# Reading a Charged, Aromatic Surface: An Antibody Fv Against a DUF6922 Domain Protein

The target is a DUF6922 domain-containing protein from Sphingobacteriaceae, and the site poses a chemical problem. Its helices offer Arg30, Glu34, Arg35, Asp38 and Lys39, so opposite charges sit close together, with Lys12 on another helical stretch. Nearby loops add exposed aromatics (Trp16, Phe18, Tyr67) and acids (Asp17, Asp19, Asp21). A binder must pair charges without placing like beside like, and must also cover the aromatics.

Every structure and every outcome here is computed by a prediction model; none has been tested in the laboratory.

Target sequence: MIHKVSRPDLPKVLFWDFDFDRLDWHRSYRTIIERVLDKGSPSEWEEMIRFYGRENVIEALKKNITYLSDMTMEAVCKYFQLSKEMLKCYTKKQSGQGHWH

The binder is an antibody Fv, numbered sequentially along each chain rather than by an antibody scheme.

Starting heavy and light chains: VH: EVQLQESGPSLVKPSQTLSLTCSVTGDSSTSSGRSWIRKFPGNKLEYMGYIDDDGDTYYHPSLKSRISITRDTSKNQHYLQLSSVTTEDTATYYCANISFDYWGEGTLVTVSA VL: DIVLTQSPATLSVTPGDSVSLSCRASQSVGRFLHWYQQKSHESPRLLIKYADELMSGIPSRFSGSGSGTDFTLSINSVETEDFGMYFCQQTRQPPATFGGGTKLEIK

In silico complex, binder last:
């Protein structure tokens, strides 16, 4: 690629609480993915996936994304064809909800 | 190093308009957008709204009819106006960058007859 | 608006004690929960962003945990400079909202 696009085409209002023009889209990927999965439209999901790459988003879901709501978790599993047990947020939720002593 | 500072009258009469300025000093801020927050007696913090780099604003719904947040980019200043004030608007007013990393020192505004 | 409820309202401790401050959200805020310290006559100071990310320059005795609706700020071995107010804040959606605060005071 001669010149890499520096940021995804996502609306500023989705990131109202970020310093948007100085956001490091690569270093902050965890928080950005969490925000887009939580609040983004289907087209905004597609743009996020285009920017980071599908495999990188799946890897983040497996290893780095520690929270998604139940509804978002179901949508993610359907969209990416993953089981809940593959998601970091699911395994963390199960350990937090256990009566393990 | 970025520093924010609020300025304006410390005493405002009921029904008047409260007007505050947020100034920045030091190097360029990490953001040209600003949020305004106030702290009431009794330690209750209320988010009031923001203005972003493009000049687009958001106002808390409870304040929307009385609030105006504006800026002058040539002076690197941001402004808060709150109209039709009552004694319930007595608070310490803060400006902050939009990501809340930097806060001003705050300025107490008392609304009293 | 998302309501944040902090407990306890006041903690009276001796320096060296370890403490935990609670913040509960009325609906999920994910990890978009932040912690501030405010000492008398000072502006709020951001301690922790995104539930558990310690800000640069903040002592390592501070830590945050939680996600969704239940969050904790922990201070390991309280120092005398730690006394003051602690607020949680959510930024999952506008308007940003703050908890009522916990006062950490010397016993």
């Amino acid at each position: 690629m001669i010149h890499k696009v520096s940021r995804p085409d996502l609306p500023k209002v989705l990131f109202w609480d970020f310093d948007f023009d100085r956001l490091d889209w690569h270093r902050s990927y965890r928080t950005i993915i969490e925000r887009v999965l939580d609040k983004g439209s289907p087209s905004e999901w597609e743009e996020m996936i285009r920017f980071y790459g599908r495999e990188n988003v799946i890897e983040a879901l497996k290893k780095n994304i520690t929270y998604l709501s139940d509804m978002t978790m179901e949508a993610v599993c359907k969209y990416f064809q993953l089981s809940k047990e593959m998601l970091k947020c699911y395994t963390k939720k199960q350990s937090g909800q256990g009566h393990w002593h | 190093e970025v520093q924010l500072q609020e300025s304006g009258p410390s005493l405002v009469k009921p029904s008047q308009t409260l007007s505050l300025t947020c100034s920045v000093t030091g190097d360029s801020s990490t953001s040209s957008g600003r949020s305004w927050i106030r702290k009431f007696p009794g330690n209750k913090l209320e988010y009031m709204g923001y203005i972003d780099d493009d000049g687009d604003t958001y106002y808390h719904p409870s304040l929307k009819s009385r609030i105006s947040i504006t800026r002058d980019t040539s002076k690197n200043q941001h402004y808060l106006q709150l109209s039709s004030v009552t004694t319930e608007d007595t608070a310490t007013y803060y400006c902050a960058n939009i990501s809340f990393d930097y806060w001003g020192e705050g300025t107490l505004v008392t609304v009293s007859a | 608006d998302i309501v944040l409820t902090q407990s306890p309202a006041t903690l009276s401790v001796t320096p060296g004690d370890s403490v935990s401050l609670s913040c509960r959200a009325s609906q999920s805020v994910g990890r978009f929960l932040h912690w501030y310290q405010q000492k008398s006559h000072e502006s709020p100071r951001l301690l922790i962003k995104y539930a558990d990310e310690l800000m640069s320059g903040i002592p390592s005795r501070f830590s945050g945990s939680g996600s969704g609706t239940d969050f904790t700020l922990s201070i390991n071995s309280v120092e005398t400079e730690d006394f003051g107010m602690y607020f949680c804040q959510q930024t999952r959606q506008p308007p940003a909202t703050f908890g009522g605060g916990t006062k950490l005071e010397i016993k």

Each mutant below is compared with the parent sequence, meaning the best design so far.

## Light-chain loops over the helices

Is the binding of the antibody to the target lower or higher after light-chain F32L plus R92L? In the parent sequence, Phe32 in CDR-L1 packs against target Thr31 and Arg35. Arg92 in CDR-L3 forms a salt bridge with Asp38 and lies along Lys39, despite the like charge.

Result: Lower, and by a large predicted margin; the parent sequence stays. The model settles on no reliable arrangement for this mutant, so its new contacts cannot be read. A likely factor is that leucine has no charge to offer Asp38, though the two mutations are not separated.

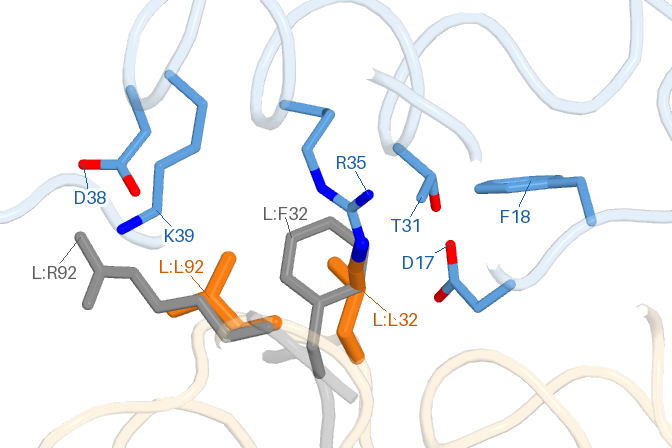
Light-chain F32L plus R92L near target Asp17, Phe18, Thr31, Arg35, Asp38 and Lys39, with old side chains gray, new ones orange and target residues blue. In every panel, a dashed line is a polar contact in that particular model; the text follows the consensus of the predictions, so the two can differ.

Does light-chain Y50D plus R92D hurt the antibody's binding? Tyr50, in CDR-L2, packs on target Phe18 and Thr31; Arg92 holds the Asp38 salt bridge just described.

Result: Yes, the prediction is a large loss, and neither mutation is carried forward. Again no dependable pose emerges. At position 92 the new aspartate would bring negative charge to Asp38, where the arginine had brought positive, which probably contributes.

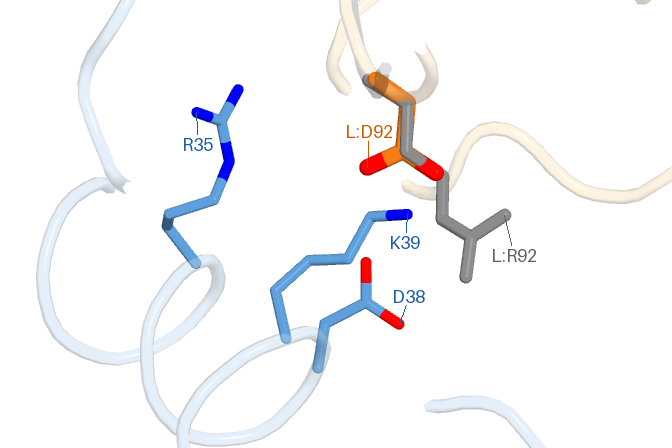
Light-chain R92D laid onto the parent's pose, with target Arg35, Asp38 and Lys39.

Heavy-chain Y50L plus light-chain Y50L: keep or toss, binding-wise? These two tyrosines share a number but not a chain. The heavy-chain one, in CDR-H2, packs on target Trp16; the light-chain one covers Phe18 and Thr31.

Result: Toss; predicted binding worsens greatly, and the parent sequence stands. Heavy-chain Leu50 now only grazes Trp16, while light-chain Leu50 keeps Thr31 but loses Phe18. Heavy-chain Asp52 gains a salt bridge with Lys12, evidently not enough to compensate. The loss of two aromatic rings beside target aromatics is a plausible cause.

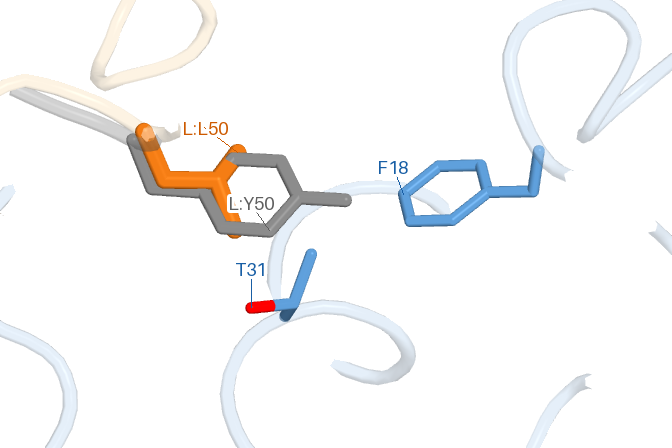
Light-chain Y50L beside target Phe18 and Thr31.

Would the light-chain Y50H plus E53Y mutant bind the target weaker than the parent sequence, or stronger? Tyr50 has the contacts given above, and Glu53, also in CDR-L2, comes only marginally near target Arg30.

Result: Weaker, most likely, by a plain margin, so both mutations are dropped. His50 still packs on Phe18 and Thr31, while Tyr53 makes no lasting contact. Light-chain Arg31 no longer packs on Arg30, and Gln93 loses its hydrogen bond to Lys39. These changes do not clearly explain the drop.

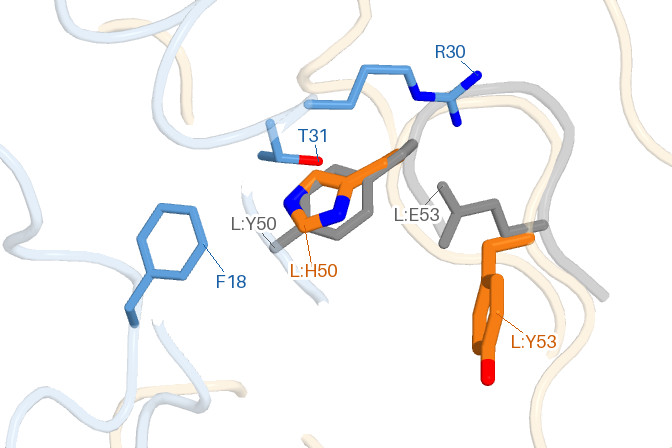
Light-chain Y50H plus E53Y near target Phe18, Arg30 and Thr31.

## CDR-L1 and its neighbours

Should light-chain G30N plus T91S be considered a gain-of-binding mutant? Gly30, in CDR-L1, has only slight contact with target Tyr67. Thr91, in CDR-L3, packs on Trp16 and Asp17, hydrogen-bonds to Asp17, and reaches Arg35 with a backbone hydrogen bond.

Result: Yes, a plain gain is predicted, and both mutations enter the parent sequence. Asn30 now hydrogen-bonds to Asp38 and packs on Tyr67, whereas Ser91 repeats every contact of the threonine. The amide side chain at 30 offers polar contact that glycine cannot, a likely source of the gain, but the pair was tested only together. Heavy-chain Asp52 and Asp56 also pick up salt bridges with Lys12, while heavy-chain Tyr50 loses its packing on Trp16.

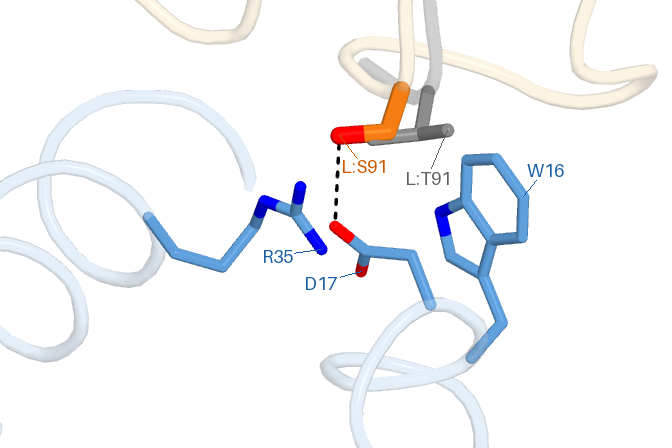
Light-chain T91S with target Trp16, Asp17 and Arg35.

Does heavy-chain S29Y plus light-chain F32P make the antibody–target association less stable? Ser29, in CDR-H1, makes a backbone hydrogen bond to target Arg22. Light-chain Phe32 now packs on Glu34 and Arg35.

Result: Yes, the association is predicted to become much less stable, and the parent sequence is unchanged. Tyr29 packs on Arg22, but Pro32 has little more than a passing contact with Arg35. Proline lacks the aromatic surface of phenylalanine, which may account for part of the loss.

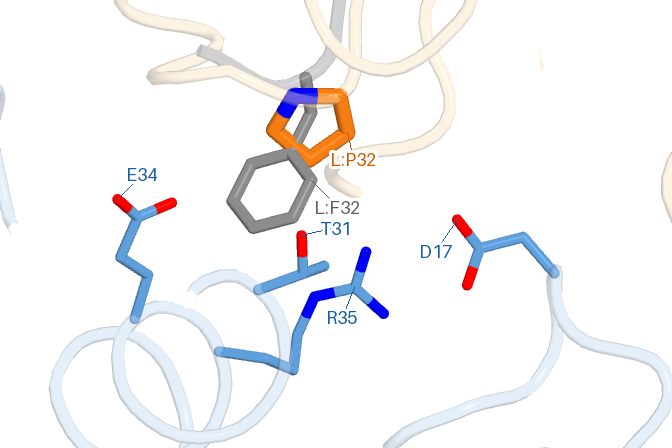
Light-chain F32P near target Asp17, Thr31, Glu34 and Arg35.

Is predicted binding lower or higher after light-chain S28R alone? Ser28, in CDR-L1, hydrogen-bonds to target Tyr67 in the parent sequence.

Result: Higher, by a plain margin in the model, and S28R is carried forward. Arg28 forms a salt bridge with Asp38 and packs on Ser69, at the cost of the Tyr67 hydrogen bond and of light-chain Tyr50's packing on Phe18. Pairing a positive side chain with an acid is the probable reason, and here no second mutation clouds the comparison.

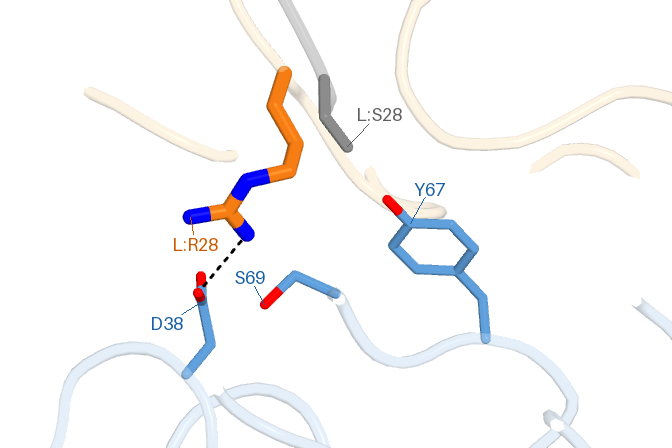
Light-chain S28R with target Asp38, Tyr67 and Ser69.

Does heavy-chain S99G plus light-chain R28Y hurt binding? Ser99, in CDR-H3, lies at the edge of contact with target Asp17. Arg28 is the newly adopted residue, bridging to Asp38 and packing on Ser69.

Result: Yes, it is expected to hurt badly, so Ser99 and Arg28 both remain. Gly99 is as marginal as the serine. Tyr28 looks busy: it hydrogen-bonds to Asp38 and to the backbone of Ser69, and packs on Tyr67 and Ser69. Yet it carries no positive charge for Asp38, and Asn30 loses its own hydrogen bond there. That exchange may explain some of the fall; more contacts need not mean better predicted binding.

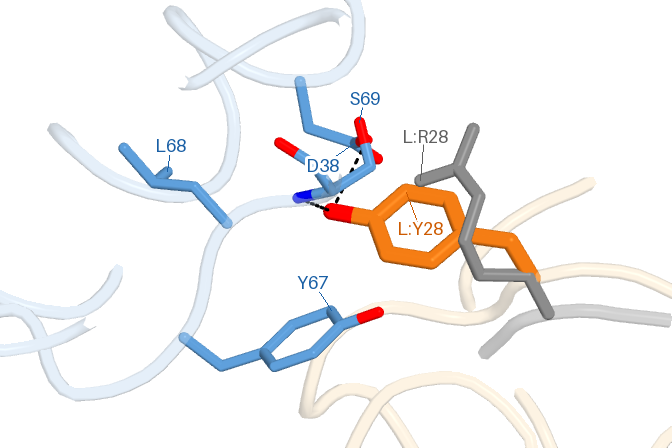
Light-chain R28Y with target Asp38, Tyr67, Leu68 and Ser69.

## CDR-H2 and the heavy-chain edge

Heavy-chain D54S: keep or toss, binding-wise? Asp54, in CDR-H2, forms a salt bridge with target Lys12 but also sits near the like-charged Asp21.

Result: Toss; predicted binding worsens plainly, and Asp54 stays. Ser54 still hydrogen-bonds to Lys12. The likely shortfall is charge: a neutral hydroxyl does not replace a carboxylate facing a lysine, even though it also removes the repulsion from Asp21.

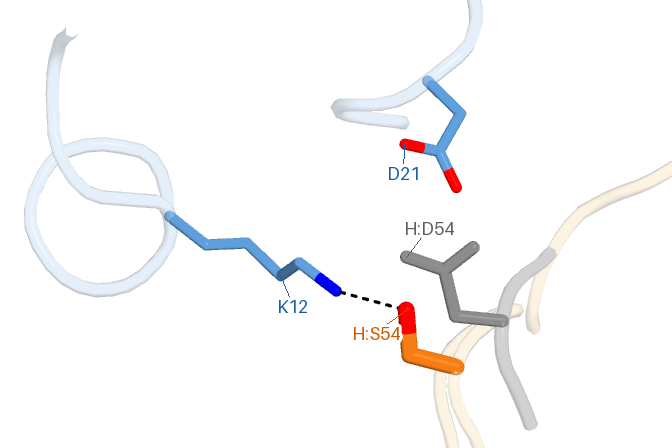
Heavy-chain D54S with target Lys12 and Asp21.

Would the heavy-chain D53S plus I98P mutant bind the target weaker than the parent sequence, or stronger? Asp53, next door in CDR-H2, packs on Asp21 with like charges at Asp19 and Asp21 close by. Ile98, in CDR-H3, packs on Phe18 and Asp19.

Result: Stronger, most likely, by a plain margin; both mutations join the parent sequence. Ser53 hydrogen-bonds to Lys12 and Asp21, and Pro98 keeps Asp19 but gives up Phe18. Asp52 and Asp56 lose their salt bridges with Lys12, while Asp54 keeps its own and now packs there too. Relief of acid-against-acid repulsion at 53 is a reasonable inference, though the share due to I98P is unknown.

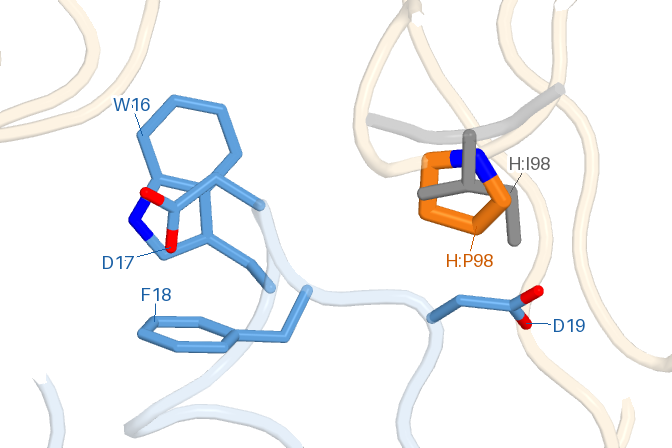
Heavy-chain I98P with target Trp16, Asp17, Phe18 and Asp19.

Should heavy-chain D54I plus light-chain F32E be considered a gain-of-binding mutant? Asp54 pairs with and packs on target Lys12; Phe32 packs on Arg35.

Result: No, a large loss of binding is predicted, and the parent sequence holds. The model offers no trustworthy pose, so the contacts cannot divide the blame. Isoleucine cannot supply the charge that pairs with Lys12, which is one probable contribution.

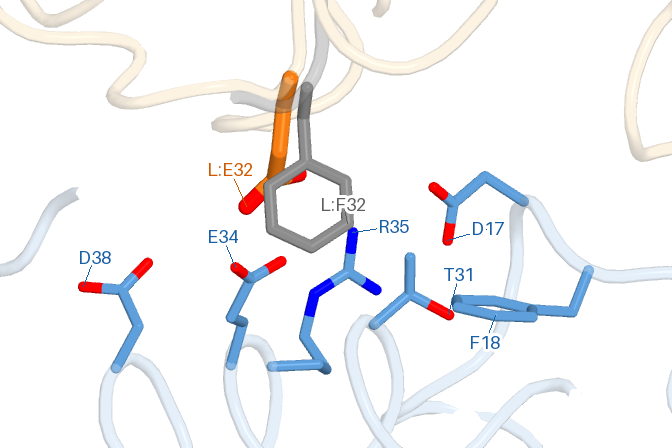
Light-chain F32E laid onto the parent's pose, with target Asp17, Phe18, Thr31, Glu34, Arg35 and Asp38.

Does heavy-chain S28E plus S31N make the association less stable? Both serines lie in CDR-H1, and neither has a lasting contact with the target.

Result: No, predicted stability is about the same, and the parent sequence is left as it was. Glu28 still touches nothing consistently, and Asn31 only skims Asp21. Heavy-chain Pro98 loses its packing on Asp19, with no evident overall penalty. Positions this far from the target probably have little leverage.

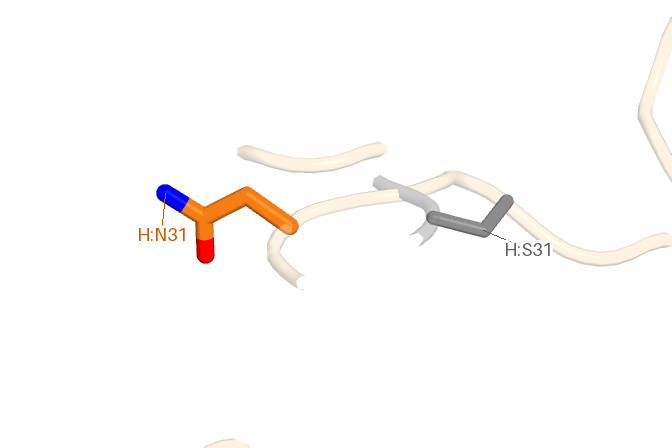
Heavy-chain S31N, with the old antibody laid onto the new pose and no target residue close enough to be drawn.

## Across both chains

Is binding lower or higher after heavy-chain D54Y plus light-chain S91T? Asp54 holds its salt bridge with target Lys12. Ser91 packs on Trp16 and Asp17, hydrogen-bonds to Asp17, and makes a backbone hydrogen bond to Arg35.

Result: Lower, by a large predicted margin, so Asp54 and Ser91 stay. No convincing pose is found. Tyrosine's lack of negative charge opposite Lys12 is a likely factor; what the return to threonine contributes cannot be told.

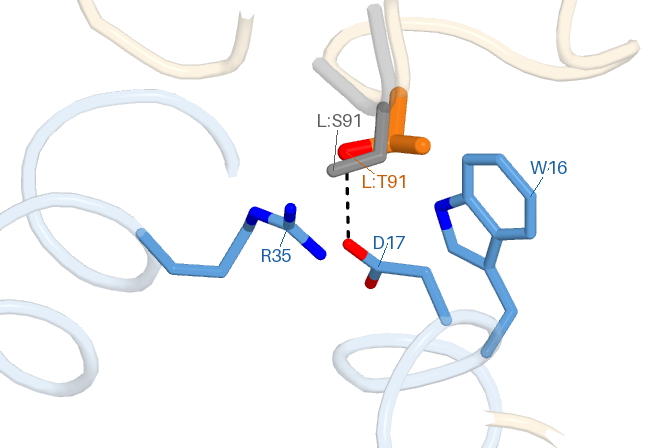
Light-chain S91T with target Trp16, Asp17 and Arg35.

Does heavy-chain D54P plus light-chain Y50R hurt the antibody's binding? Asp54 has the Lys12 contacts already described, and light-chain Tyr50 now packs on target Thr31.

Result: Yes, the model expects severe harm, and neither mutation is kept. Pro54 merely brushes Lys12 and Asp21, while Arg50 still packs on Thr31. Heavy-chain Asp52 gains a salt bridge with Lys12, but light-chain Arg31 loses the one it had with Glu34. Losing charge pairs probably matters here.

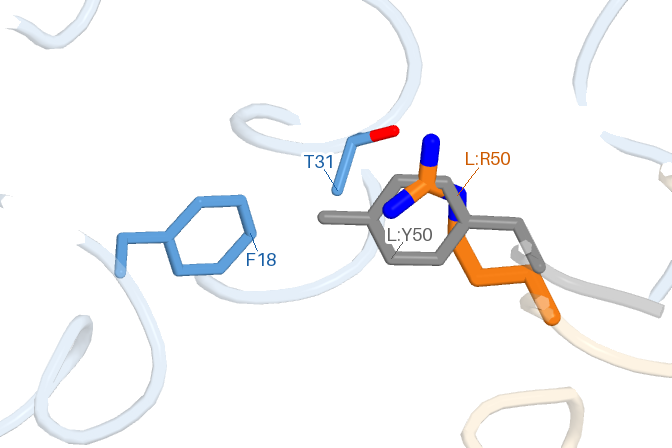
Light-chain Y50R with target Phe18 and Thr31.

Light-chain Y50T plus R92G: keep or toss, binding-wise? Tyr50 packs on target Thr31; Arg92 pairs with Asp38 and packs on Lys39.

Result: Toss; binding is predicted to worsen greatly, and the parent sequence remains. Thr50 makes no steady contact, and Gly92 retains only a backbone hydrogen bond to Lys39. With no side chain at 92, the charge pair with Asp38 is gone, a probable part of the loss.

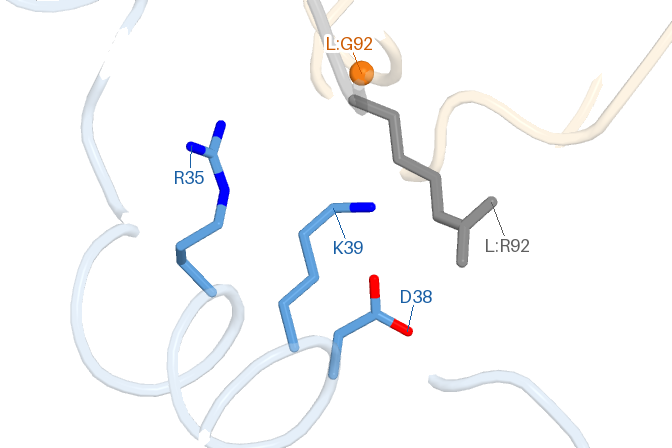
Light-chain R92G with target Arg35, Asp38 and Lys39.

## The assembled interface

The best design overall carries heavy-chain D53S and I98P with light-chain S28R, G30N and T91S. Its predicted binding is far stronger than that of the starting design, and the model is confident of its interface.

Final heavy and light chains: VH: EVQLQESGPSLVKPSQTLSLTCSVTGDSSTSSGRSWIRKFPGNKLEYMGYIDSDGDTYYHPSLKSRISITRDTSKNQHYLQLSSVTTEDTATYYCANPSFDYWGEGTLVTVSA VL: DIVLTQSPATLSVTPGDSVSLSCRASQRVNRFLHWYQQKSHESPRLLIKYADELMSGIPSRFSGSGSGTDFTLSINSVETEDFGMYFCQQSRQPPATFGGGTKLEIK

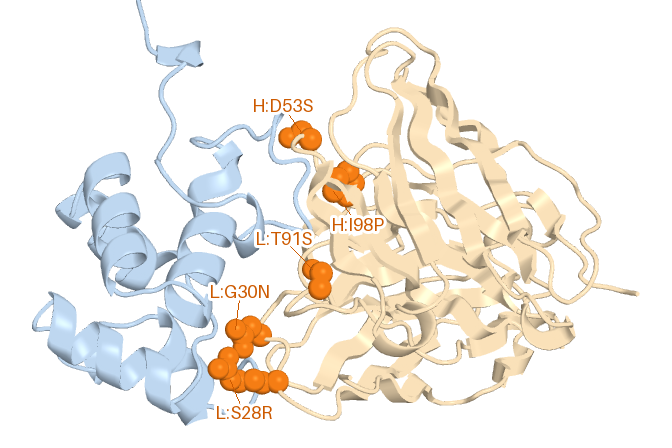
The whole final complex, target pale blue and antibody pale orange, with side chains that differ from the start shown as orange spheres.

## What this target wants from a binder

The predictions favor positive charge facing target Asp38. Light-chain Arg28 has the clearest support, since S28R was tested alone. Arg92 serves the same acid, and its leucine, aspartate and glycine replacements all fared much worse, though always with a second mutation. Asn30 adds a polar contact nearby, but its benefit is not separated from T91S.

Facing Lys12, the predictions favor an acid at heavy-chain 54. Serine alone weakens binding there, and isoleucine, tyrosine and proline accompany larger losses. One position away, near Asp19 and Asp21, a small polar serine at 53 appears in a favorable pair. The acid seems to belong opposite the lysine, not crowded against the target's own acids.

Aromatic side chains look worth keeping at light-chain 32 and 50 and heavy-chain 50. Every replacement tried there accompanied a loss, but never alone, so this advice is more tentative. Light-chain 91 appears to suit a small hydroxyl residue: serine and threonine make the same contacts, and their ranking remains unresolved.

What to avoid, on these predictions, is removing the charges that meet Asp38 or Lys12, or trusting a longer contact list by itself. Heavy-chain 28 and 31 offer little to gain from the changes tried.